# Nanobody substitutions against a bacterial DUF4019 protein

The target was a bacterial protein containing DUF4019, a domain of unknown function, and the sequence used may represent just one domain of that protein. The site lay mostly on its β-strands, with contributions from loops and a helix, and presented a mixture of hydrophobic, polar and positively charged side chains.

Target sequence: MKPVLLSLACFGLLNFLPAQAAAPDGVEKAKLAAQHWLALTDRQQYAQSWQQAAGFFKASIPQSTWVKALKTNRAPLGRLKSRQLKFSAFTKTLPKAPKGNYVLLHYRSVFERQANVTETVTTLLDKGGVWRVAGYSIQR

Starting binder, a 114-residue nanobody (VHH): QVQLVESGGGLVQAGGSLRLSCAASGSTGTPLIMGWYRQAPGKQRELVAAISINGLTDYADSVKGRFTLSRDNAKNTVYLQMNSLKPEDTAVYYCNVNIFGPYWGQGTQVTVSS

Predicted structure:
């Protein structure tokens, strides 16, 4: 695998790496971006979590509205006890979003005051080739 | 706006099977995550199973091996096959889809009699 460092199938124009655009490398960068971003929410740095999100995210929700949402929905859960990535998936298309490079990450998380929480982070390869968070939800 | 249409709930004896369906409709295309949560009386809602757009799954430990989640992306429909049902599986089952946030169905009752 790799392949050439990487592989694939065929298309009109071949990159040396396969379909998913160096997908393994992009997915790993997306995981790191999500991890760093989630750490901001764990430290209650909600304004910074907005500031470091993708342009698409910032265009869809004002910072003050976002900070209120996390104070209402994340802060009451208390301290993070554990977070386990259960799966991730790459896609180029999402509903209500421009075509792009997206990685969805599904976590099962345990917080001080709430077990069995599902966290979903959607990341986007944003301007400058940087993976940034484009969506987040907490479900219990 | 996303509408979720659930079906397949009902009453069944322990050891029996049910199949739940949930079709997502509206202007949103193919959901990133579809799945099911359940809530029994007096308990918190819990994840039953979730499936990604690419078919990767996450099952609650209590249902693993008995329940199978699948999806049909062309129909934006998720299916939960529930086998070897137990009285502990009695709950309202809620369809869930995630696009840039969660959408919930109205719930369908599953009752497993002993």
């Amino acid at each position: 695998m790799k392949p050439v460092l990487l592989s694939l199938a065929c298309f009109g124009l071949l990159n040396f790496l396969p379909a998913q655009a160096a997908a393994p490398d992009g997915v790993e960068k997306a995981k790191l971006a999500a991890q760093h971003w989630l750490a901001l929410t764990d430290r209650q740095q909600y304004a910074q979590s907005w500031q470091q999100a993708a342009g698409f995210f910032k265009a869809s929700i004002p910072q003050s509205t976002w900070v209120k949402a996390l104070k209402t929905n994340r802060a009451p859960l208390g301290r993070l006890k554990s977070r386990q990535l259960k799966f991730s998936a790459f896609t180029k298309t999402l509903p209500k979003a421009p075509k792009g490079n997206y990685v969805l990450l599904h976590y099962r998380s345990v917080f001080e005051r709430q077990a069995n929480v599902t966290e979903t982070v959607t990341t986007l390869l944003d301007k400058g080739g940087v993976w940034r968070v484009a969506g987040y939800s907490i479900q219990r | 706006q996303v509408q979720l249409v659930e079906s397949g709930g009902g009453l069944v004896q322990a050891g029996g099977s049910l199949r739940l369906s949930c079709a997502a409709s509206g202007s949103t295309g193919t959901p990133l995550i579809m799945g099911w949560y359940r809530q029994a009386p007096g308990k918190q809602r819990e994840l039953v199973a979730a499936i990604s757009i690419n078919g990767l799954t996450d099952y609650a430990d209590s249902v693993k091996g008995r329940f199978t989640l699948s999806r049909d992306n062309a129909k934006n429909t998720v299916y939960l096959q529930m086998n070897s049902l137990k009285p502990e599986d009695t709950a309202v089952y809620y369809c869930n889809v995630n696009i840039f946030g969660p959408y919930w169905g109205q719930g369908t009752q599953v009752t497993v009699s002993s």

All structures and effects of substitutions were inferred by computational prediction rather than measured. Residues were numbered sequentially along each chain, without an antibody numbering scheme.

In the starting model, the binder's CDR1 loop lay against target Phe87, Thr91, Leu94 and Leu104. CDR2 met the strand residues Lys86, Phe87, His106 and Arg108, while CDR3 stretched from target Phe56 and the Leu94–Ala97 loop to Gln139. Framework residues also reached the target. A script chose the substitutions, applying each set to the best design so far.

## Tryptophan at 28 and threonine at 100

With tryptophan in place of Thr28 in CDR1 and threonine in place of Phe100 in CDR3, the design performed about as well in silico as the starting nanobody. Thr28 had only grazed target Pro95, and tryptophan found no lasting contact. Phe100 had nestled among target Phe56, Leu94, Ala97, Thr122 and Ala134, contacts that the smaller threonine gave up. The contacts did not explain why losing this largely hydrophobic packing cost so little. Neither substitution was kept.

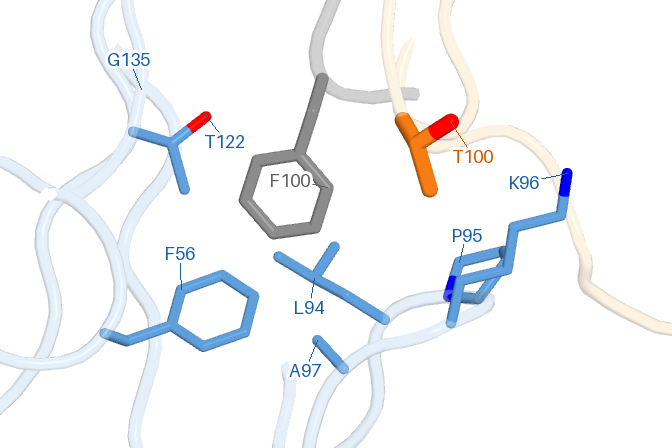
Threonine (new, orange) in place of binder Phe100 (old, gray), with target residues including Phe56, Leu94 and Ala97 in blue. Only one of the repeated predictions is pictured each time, with dashes for its possible hydrogen bonds; the discussion ignores those that don't recur across predictions.

## Asparagine at 58

Asparagine in place of Asp58 in CDR2 underperformed the starting design by a wide margin in silico. The aspartate had formed salt bridges with target Lys86 and Arg108, hydrogen-bonded to His106 and rested against Phe87. The variant could not be placed confidently on the target. Asparagine is nearly the same size as aspartate but neutral, so the likeliest inference was that this basic patch needed a negative charge. Asp58 stayed.

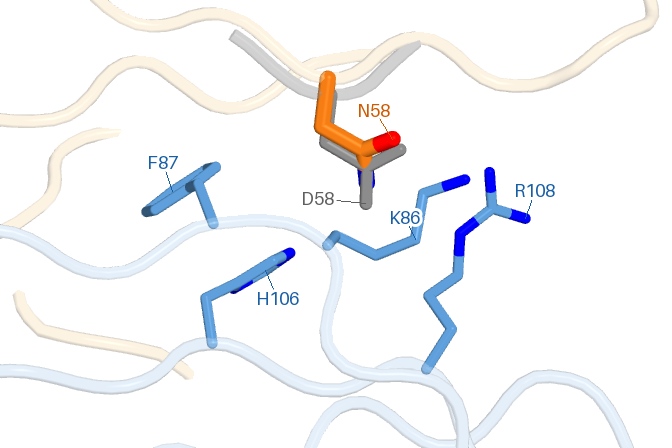
Asparagine in place of binder Asp58, overlaid on the earlier pose beside target Lys86, Phe87, His106 and Arg108.

## Tryptophan at 51 and arginine at 102

The design carrying tryptophan in place of Ile51 in CDR2 and arginine in place of Pro102 in CDR3 underperformed in silico. Ile51 had been at the fringe of target Phe87, and Pro102 had leaned on target Gln139. No reliable pose emerged for the variant. Tryptophan might have crowded CDR2, or the long, positive arginine might have suited the Gln139 region poorly, but the effects could not be separated. Both were dropped.

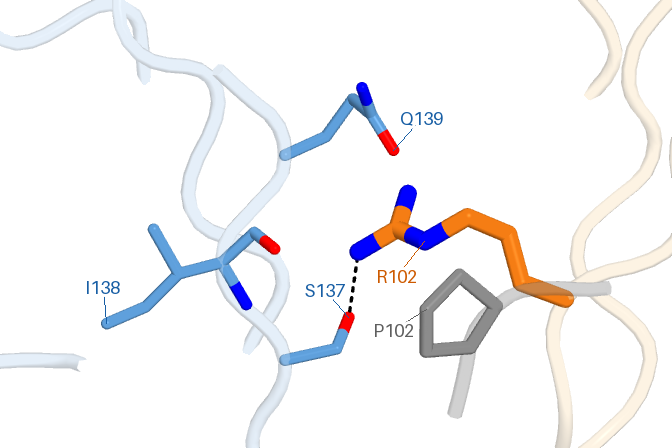
Arginine in place of binder Pro102, near target Ser137, Ile138 and Gln139.

## Glycine at 58 and phenylalanine at 99

Glycine in place of Asp58, together with phenylalanine in place of Ile99 in CDR3, heavily underperformed the starting design in silico. Glycine removed the carboxylate that had paired with target Lys86 and Arg108, while phenylalanine put a larger ring where isoleucine had met target Pro95. The resulting pose was uncertain. Losing the charge could have been enough, given the asparagine result, so little was learned about Phe99. The pair was discarded.

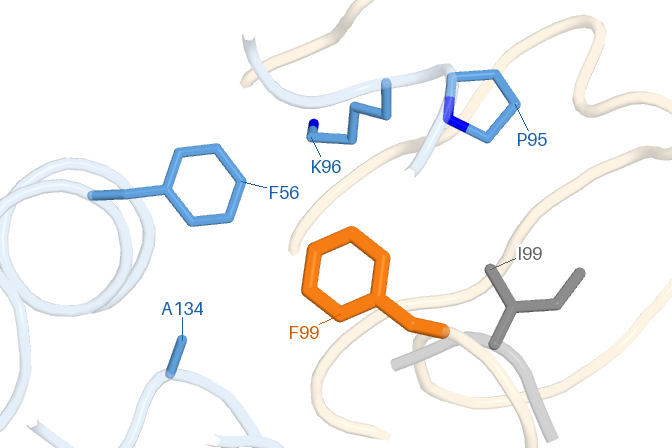
Phenylalanine in place of binder Ile99, with target Phe56, Pro95, Lys96 and Ala134.

## Valine at 53 and glycine at 58

In silico, valine in place of Ile53 in CDR2 combined with glycine in place of Asp58 greatly underperformed, again without a dependable pose. Ile53 had made no consistent target contact, and valine was a conservative replacement. Suspicion therefore fell mainly on the loss of Asp58's salt bridges and its hydrogen bond to target His106. The starting nanobody remained the best design so far.

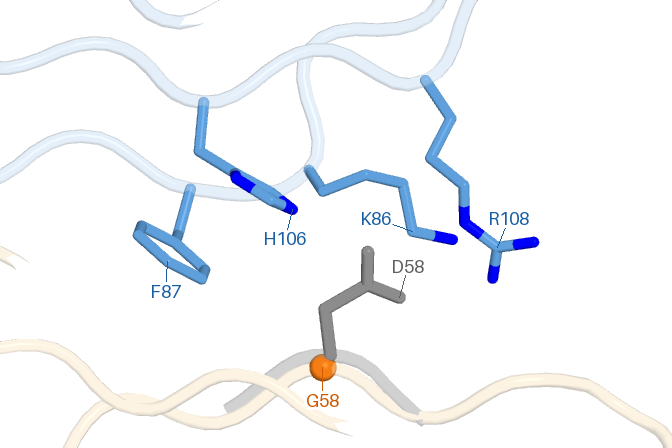
Glycine in place of binder Asp58, superimposed on the earlier pose with target Lys86, Phe87, His106 and Arg108.

## Serine at 96

Serine in place of Asn96 in CDR3 left in silico performance essentially unchanged. Asparagine had just brushed target Gln139, and the shorter serine had no stable contact. Such a marginal interaction apparently contributed little. The substitution was not carried forward.

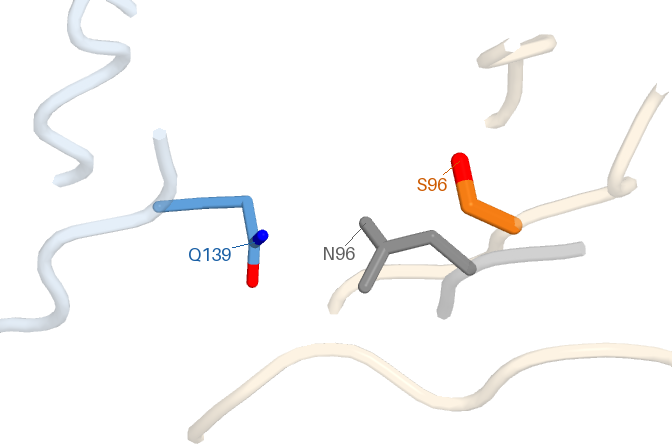
Serine in place of binder Asn96, shown with target Gln139.

## Aspartate at 102

With aspartate in place of Pro102, the design outperformed the starting nanobody in silico. Proline had only packed against target Gln139, whereas aspartate kept that packing and added a hydrogen bond. Binder framework residue Arg45 also gained a hydrogen bond to Gln139. A carboxylate can accept hydrogen bonds from a glutamine amide, which proline's hydrocarbon side chain cannot, and this better polar match plausibly accounted for the gain. This became the best design so far.

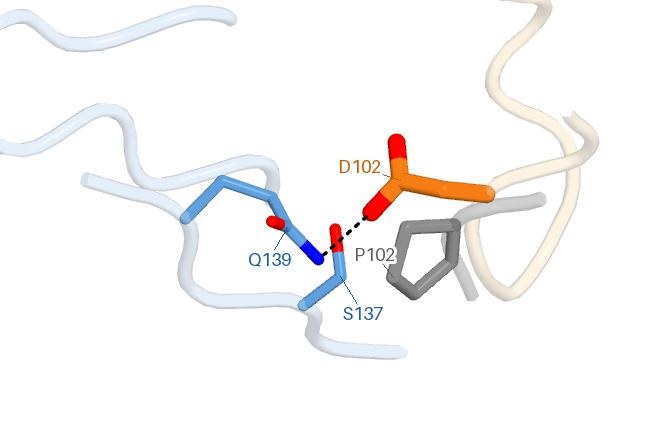
Aspartate in place of binder Pro102, beside target Ser137 and Gln139.

## Methionine at 28

A design with methionine in place of Thr28 was on a par in silico with the best design so far. Threonine's faint contact with target Pro95 disappeared, and methionine established nothing steady. As with tryptophan earlier, a larger hydrophobic side chain found no partner, suggesting that position 28 lay outside the working interface. Thr28 was retained.

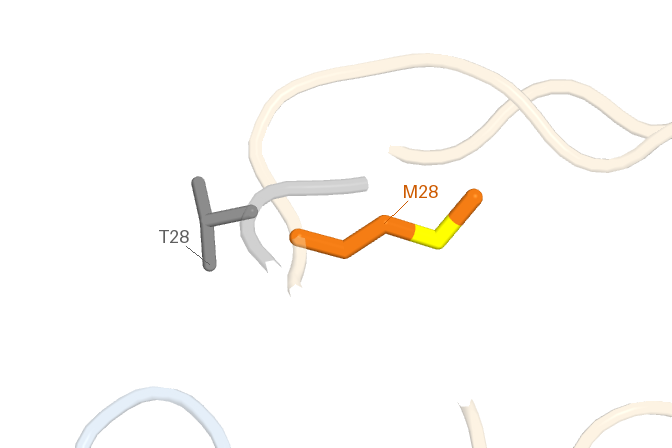
Methionine in place of binder Thr28, with the old binder laid onto the new pose and no target residue close enough to draw.

## Serine at 58 and glutamate at 100

Serine in place of Asp58 and glutamate in place of Phe100 together underperformed the best design so far severely in silico. Asp58 had held a salt bridge to target Arg108 and a hydrogen bond to His106, and Phe100 had occupied the mostly nonpolar patch around target Phe56, Leu94 and Ala134. The variant had no trustworthy pose. A charge in that patch might have been costly, but removing Asp58 was already a sufficient explanation. Neither change was adopted.

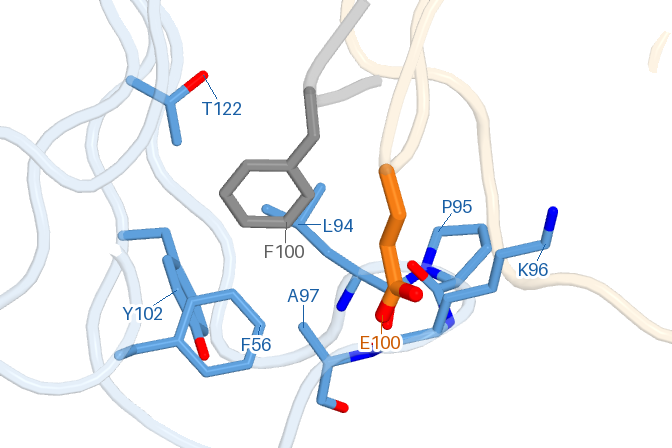
Glutamate in place of binder Phe100, overlaid on the earlier pose among target residues including Phe56, Leu94, Ala97 and Thr122.

## Tyrosine at 98

Tyrosine in place of Asn98 in CDR3 roughly matched the best design so far in silico. Asparagine had hydrogen-bonded to target Ser137. Tyrosine instead packed against target Leu104, Thr120 and Ser137 and hydrogen-bonded to Thr122. The new interactions may simply have offset the lost one, and a broader footprint brought no evident benefit. Asn98 was kept.

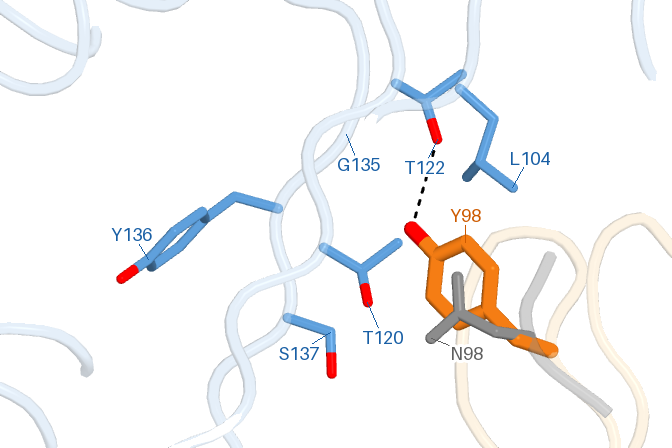
Tyrosine in place of binder Asn98, with target residues including Leu104, Thr120, Thr122 and Ser137.

## Phenylalanine at 33 and asparagine at 56

Phenylalanine in place of Ile33 in CDR1, paired with asparagine in place of Leu56 in CDR2, outperformed the best design so far in silico. Isoleucine had touched target Phe87, Leu104 and His106. The phenyl ring kept these contacts and extended to Ser88, Leu105 and Thr120, while neighboring binder Leu32 exchanged its contact with target Leu94 for one with Ala89. Binder Asn56 lay against target Phe87 as leucine had. Fuller coverage of the strands by a flat ring was a reasonable explanation, although neither substitution was tested alone. Both were carried forward.

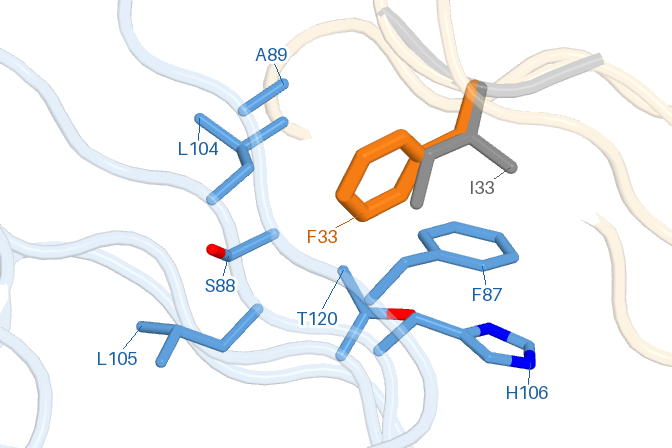
Phenylalanine in place of binder Ile33, with the old binder laid onto the new pose and target residues including Phe87, Leu104, His106 and Thr120.

## Aspartate at 50 and threonine at 52

Two CDR2 substitutions, aspartate in place of Ala50 and threonine in place of Ser52, gave a design that underperformed sharply in silico. Both small original residues had sat against target Phe87, and the variant's placement was unreliable. Aspartate might have buried a charge against the ring, and threonine's extra methyl might have crowded it. Either or both could have been responsible, and the pair was set aside.

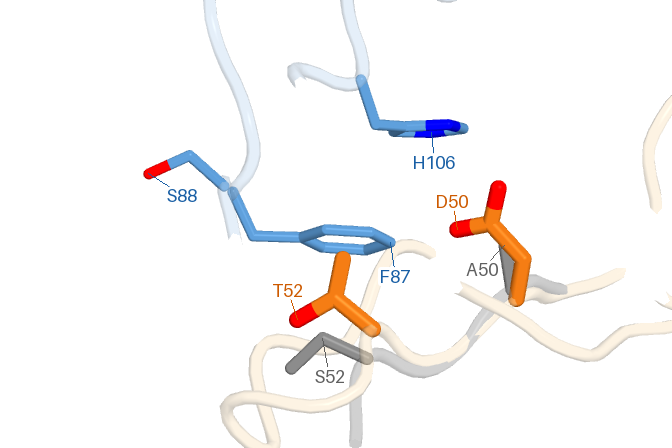
Aspartate and threonine in place of binder Ala50 and Ser52, superimposed on the earlier pose with target Phe87, Ser88 and His106.

## Tyrosine at 57 and serine at 102

With tyrosine in place of Thr57 in CDR2 and serine in place of Asp102, the design underperformed by a large margin in silico. Thr57 had scarcely reached target Phe87, whereas Asp102 had been hydrogen-bonding to both target Ser137 and Gln139. The variant lacked a convincing pose. Short, neutral serine may have failed to sustain those bonds. However, earlier designs had docked with proline there, so the bulky tyrosine beside Asp58 was also suspect. Both substitutions were rejected.

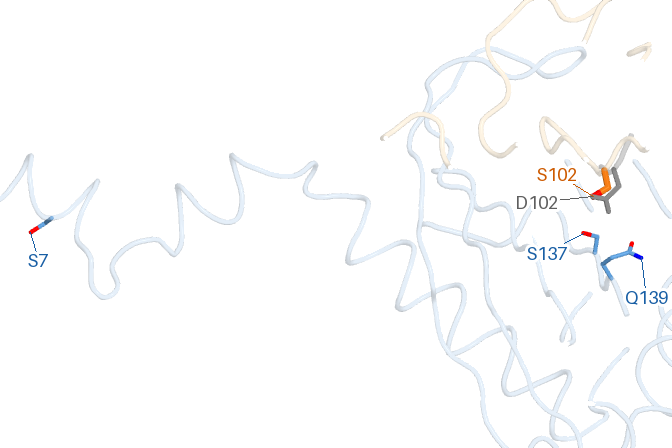
Serine in place of binder Asp102, shown with target Ser7, Ser137 and Gln139.

## Glutamate at 56 and tyrosine at 100

Glutamate in place of binder Asn56, along with tyrosine in place of Phe100, outperformed the best design so far in silico. Glu56 continued to rest on target Phe87, with no new salt bridge. Tyr100 preserved the ring's packing against target Phe56, Leu94, Thr122 and Ala134, touched Ala97 instead of Gly135, and added a hydrogen bond to the Ala134 backbone. A hydroxyl anchoring the ring at the patch's polar edge could explain the gain, though glutamate's share remained unknown. Both were kept.

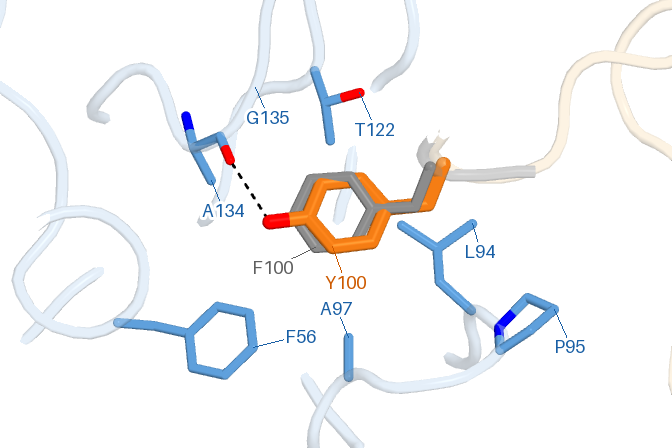
Tyrosine in place of binder Phe100, among target residues including Phe56, Leu94, Thr122 and Ala134.

## Tryptophan at 33 and glutamine at 58

The combination of tryptophan in place of Phe33 and glutamine in place of Asp58 strongly underperformed the best design so far in silico. Phe33 had spanned the strands from target Phe87 to Thr120, and Asp58 had paired with target Lys86 and Arg108. No pose was predicted with confidence. Neutral glutamine could not form those salt bridges, consistent with every other replacement of Asp58, so whether tryptophan would fit at 33 stayed unresolved. Neither was retained.

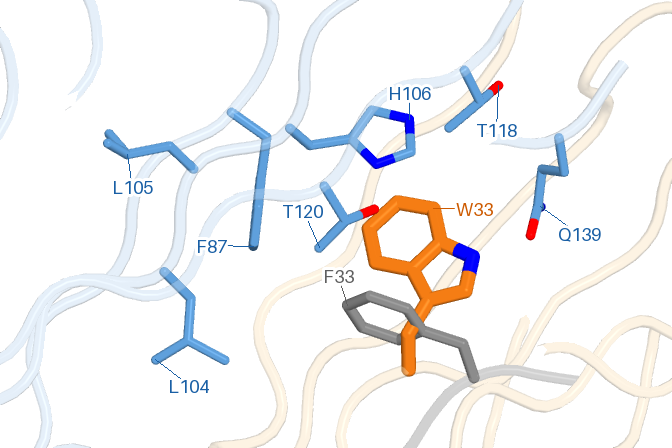
Tryptophan in place of binder Phe33, with target residues including Phe87, Leu104, His106 and Thr120.

## The final design

The best design overall carried Phe33, Glu56, Tyr100 and Asp102. It far outperformed the starting nanobody in silico and had a confidently predicted interface, although whether it really binds is unknown.

Final sequence: QVQLVESGGGLVQAGGSLRLSCAASGSTGTPLFMGWYRQAPGKQRELVAAISINGETDYADSVKGRFTLSRDNAKNTVYLQMNSLKPEDTAVYYCNVNIYGDYWGQGTQVTVSS

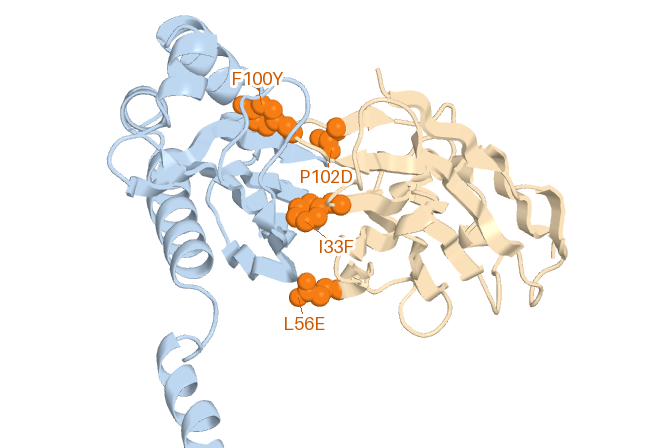
The final complex, with the target in pale blue, the binder in pale orange and side chains differing from the start as orange spheres.

## What the predictions favored

Above all, the predictions favored aspartate at binder position 58, facing target Lys86, His106 and Arg108. Every design that put a neutral residue there fared far worse. Aspartate was also favored at binder position 102, where it hydrogen-bonded to target Ser137 and Gln139.

Aromatic side chains appeared in both successful double substitutions: phenylalanine at 33, across the strands bearing target Phe87 and Leu104, and tyrosine at 100, packing near target Phe56 and reaching the Ala134 backbone. Position 100 seemed an opportunity rather than a requirement, since a design with threonine there held its ground. Around target Phe87, the models favored keeping binder Ala50 and Ser52 small, while position 56 accommodated leucine, asparagine or glutamate. Binder Leu32 and Ile99 supplied further hydrophobic packing, and framework Tyr37, Gln44 and Arg45 hydrogen-bonded to target Thr118, Gln114 and Gln139, respectively.

The clearest thing to avoid was losing the charge at 58. Paired substitutions also argued, less firmly, against extra bulk or charge at 50 and 52, large aromatics at 51 and 57, and arginine or serine at 102. The replacements tried at 28, 96 and 98 offered no predicted advantage.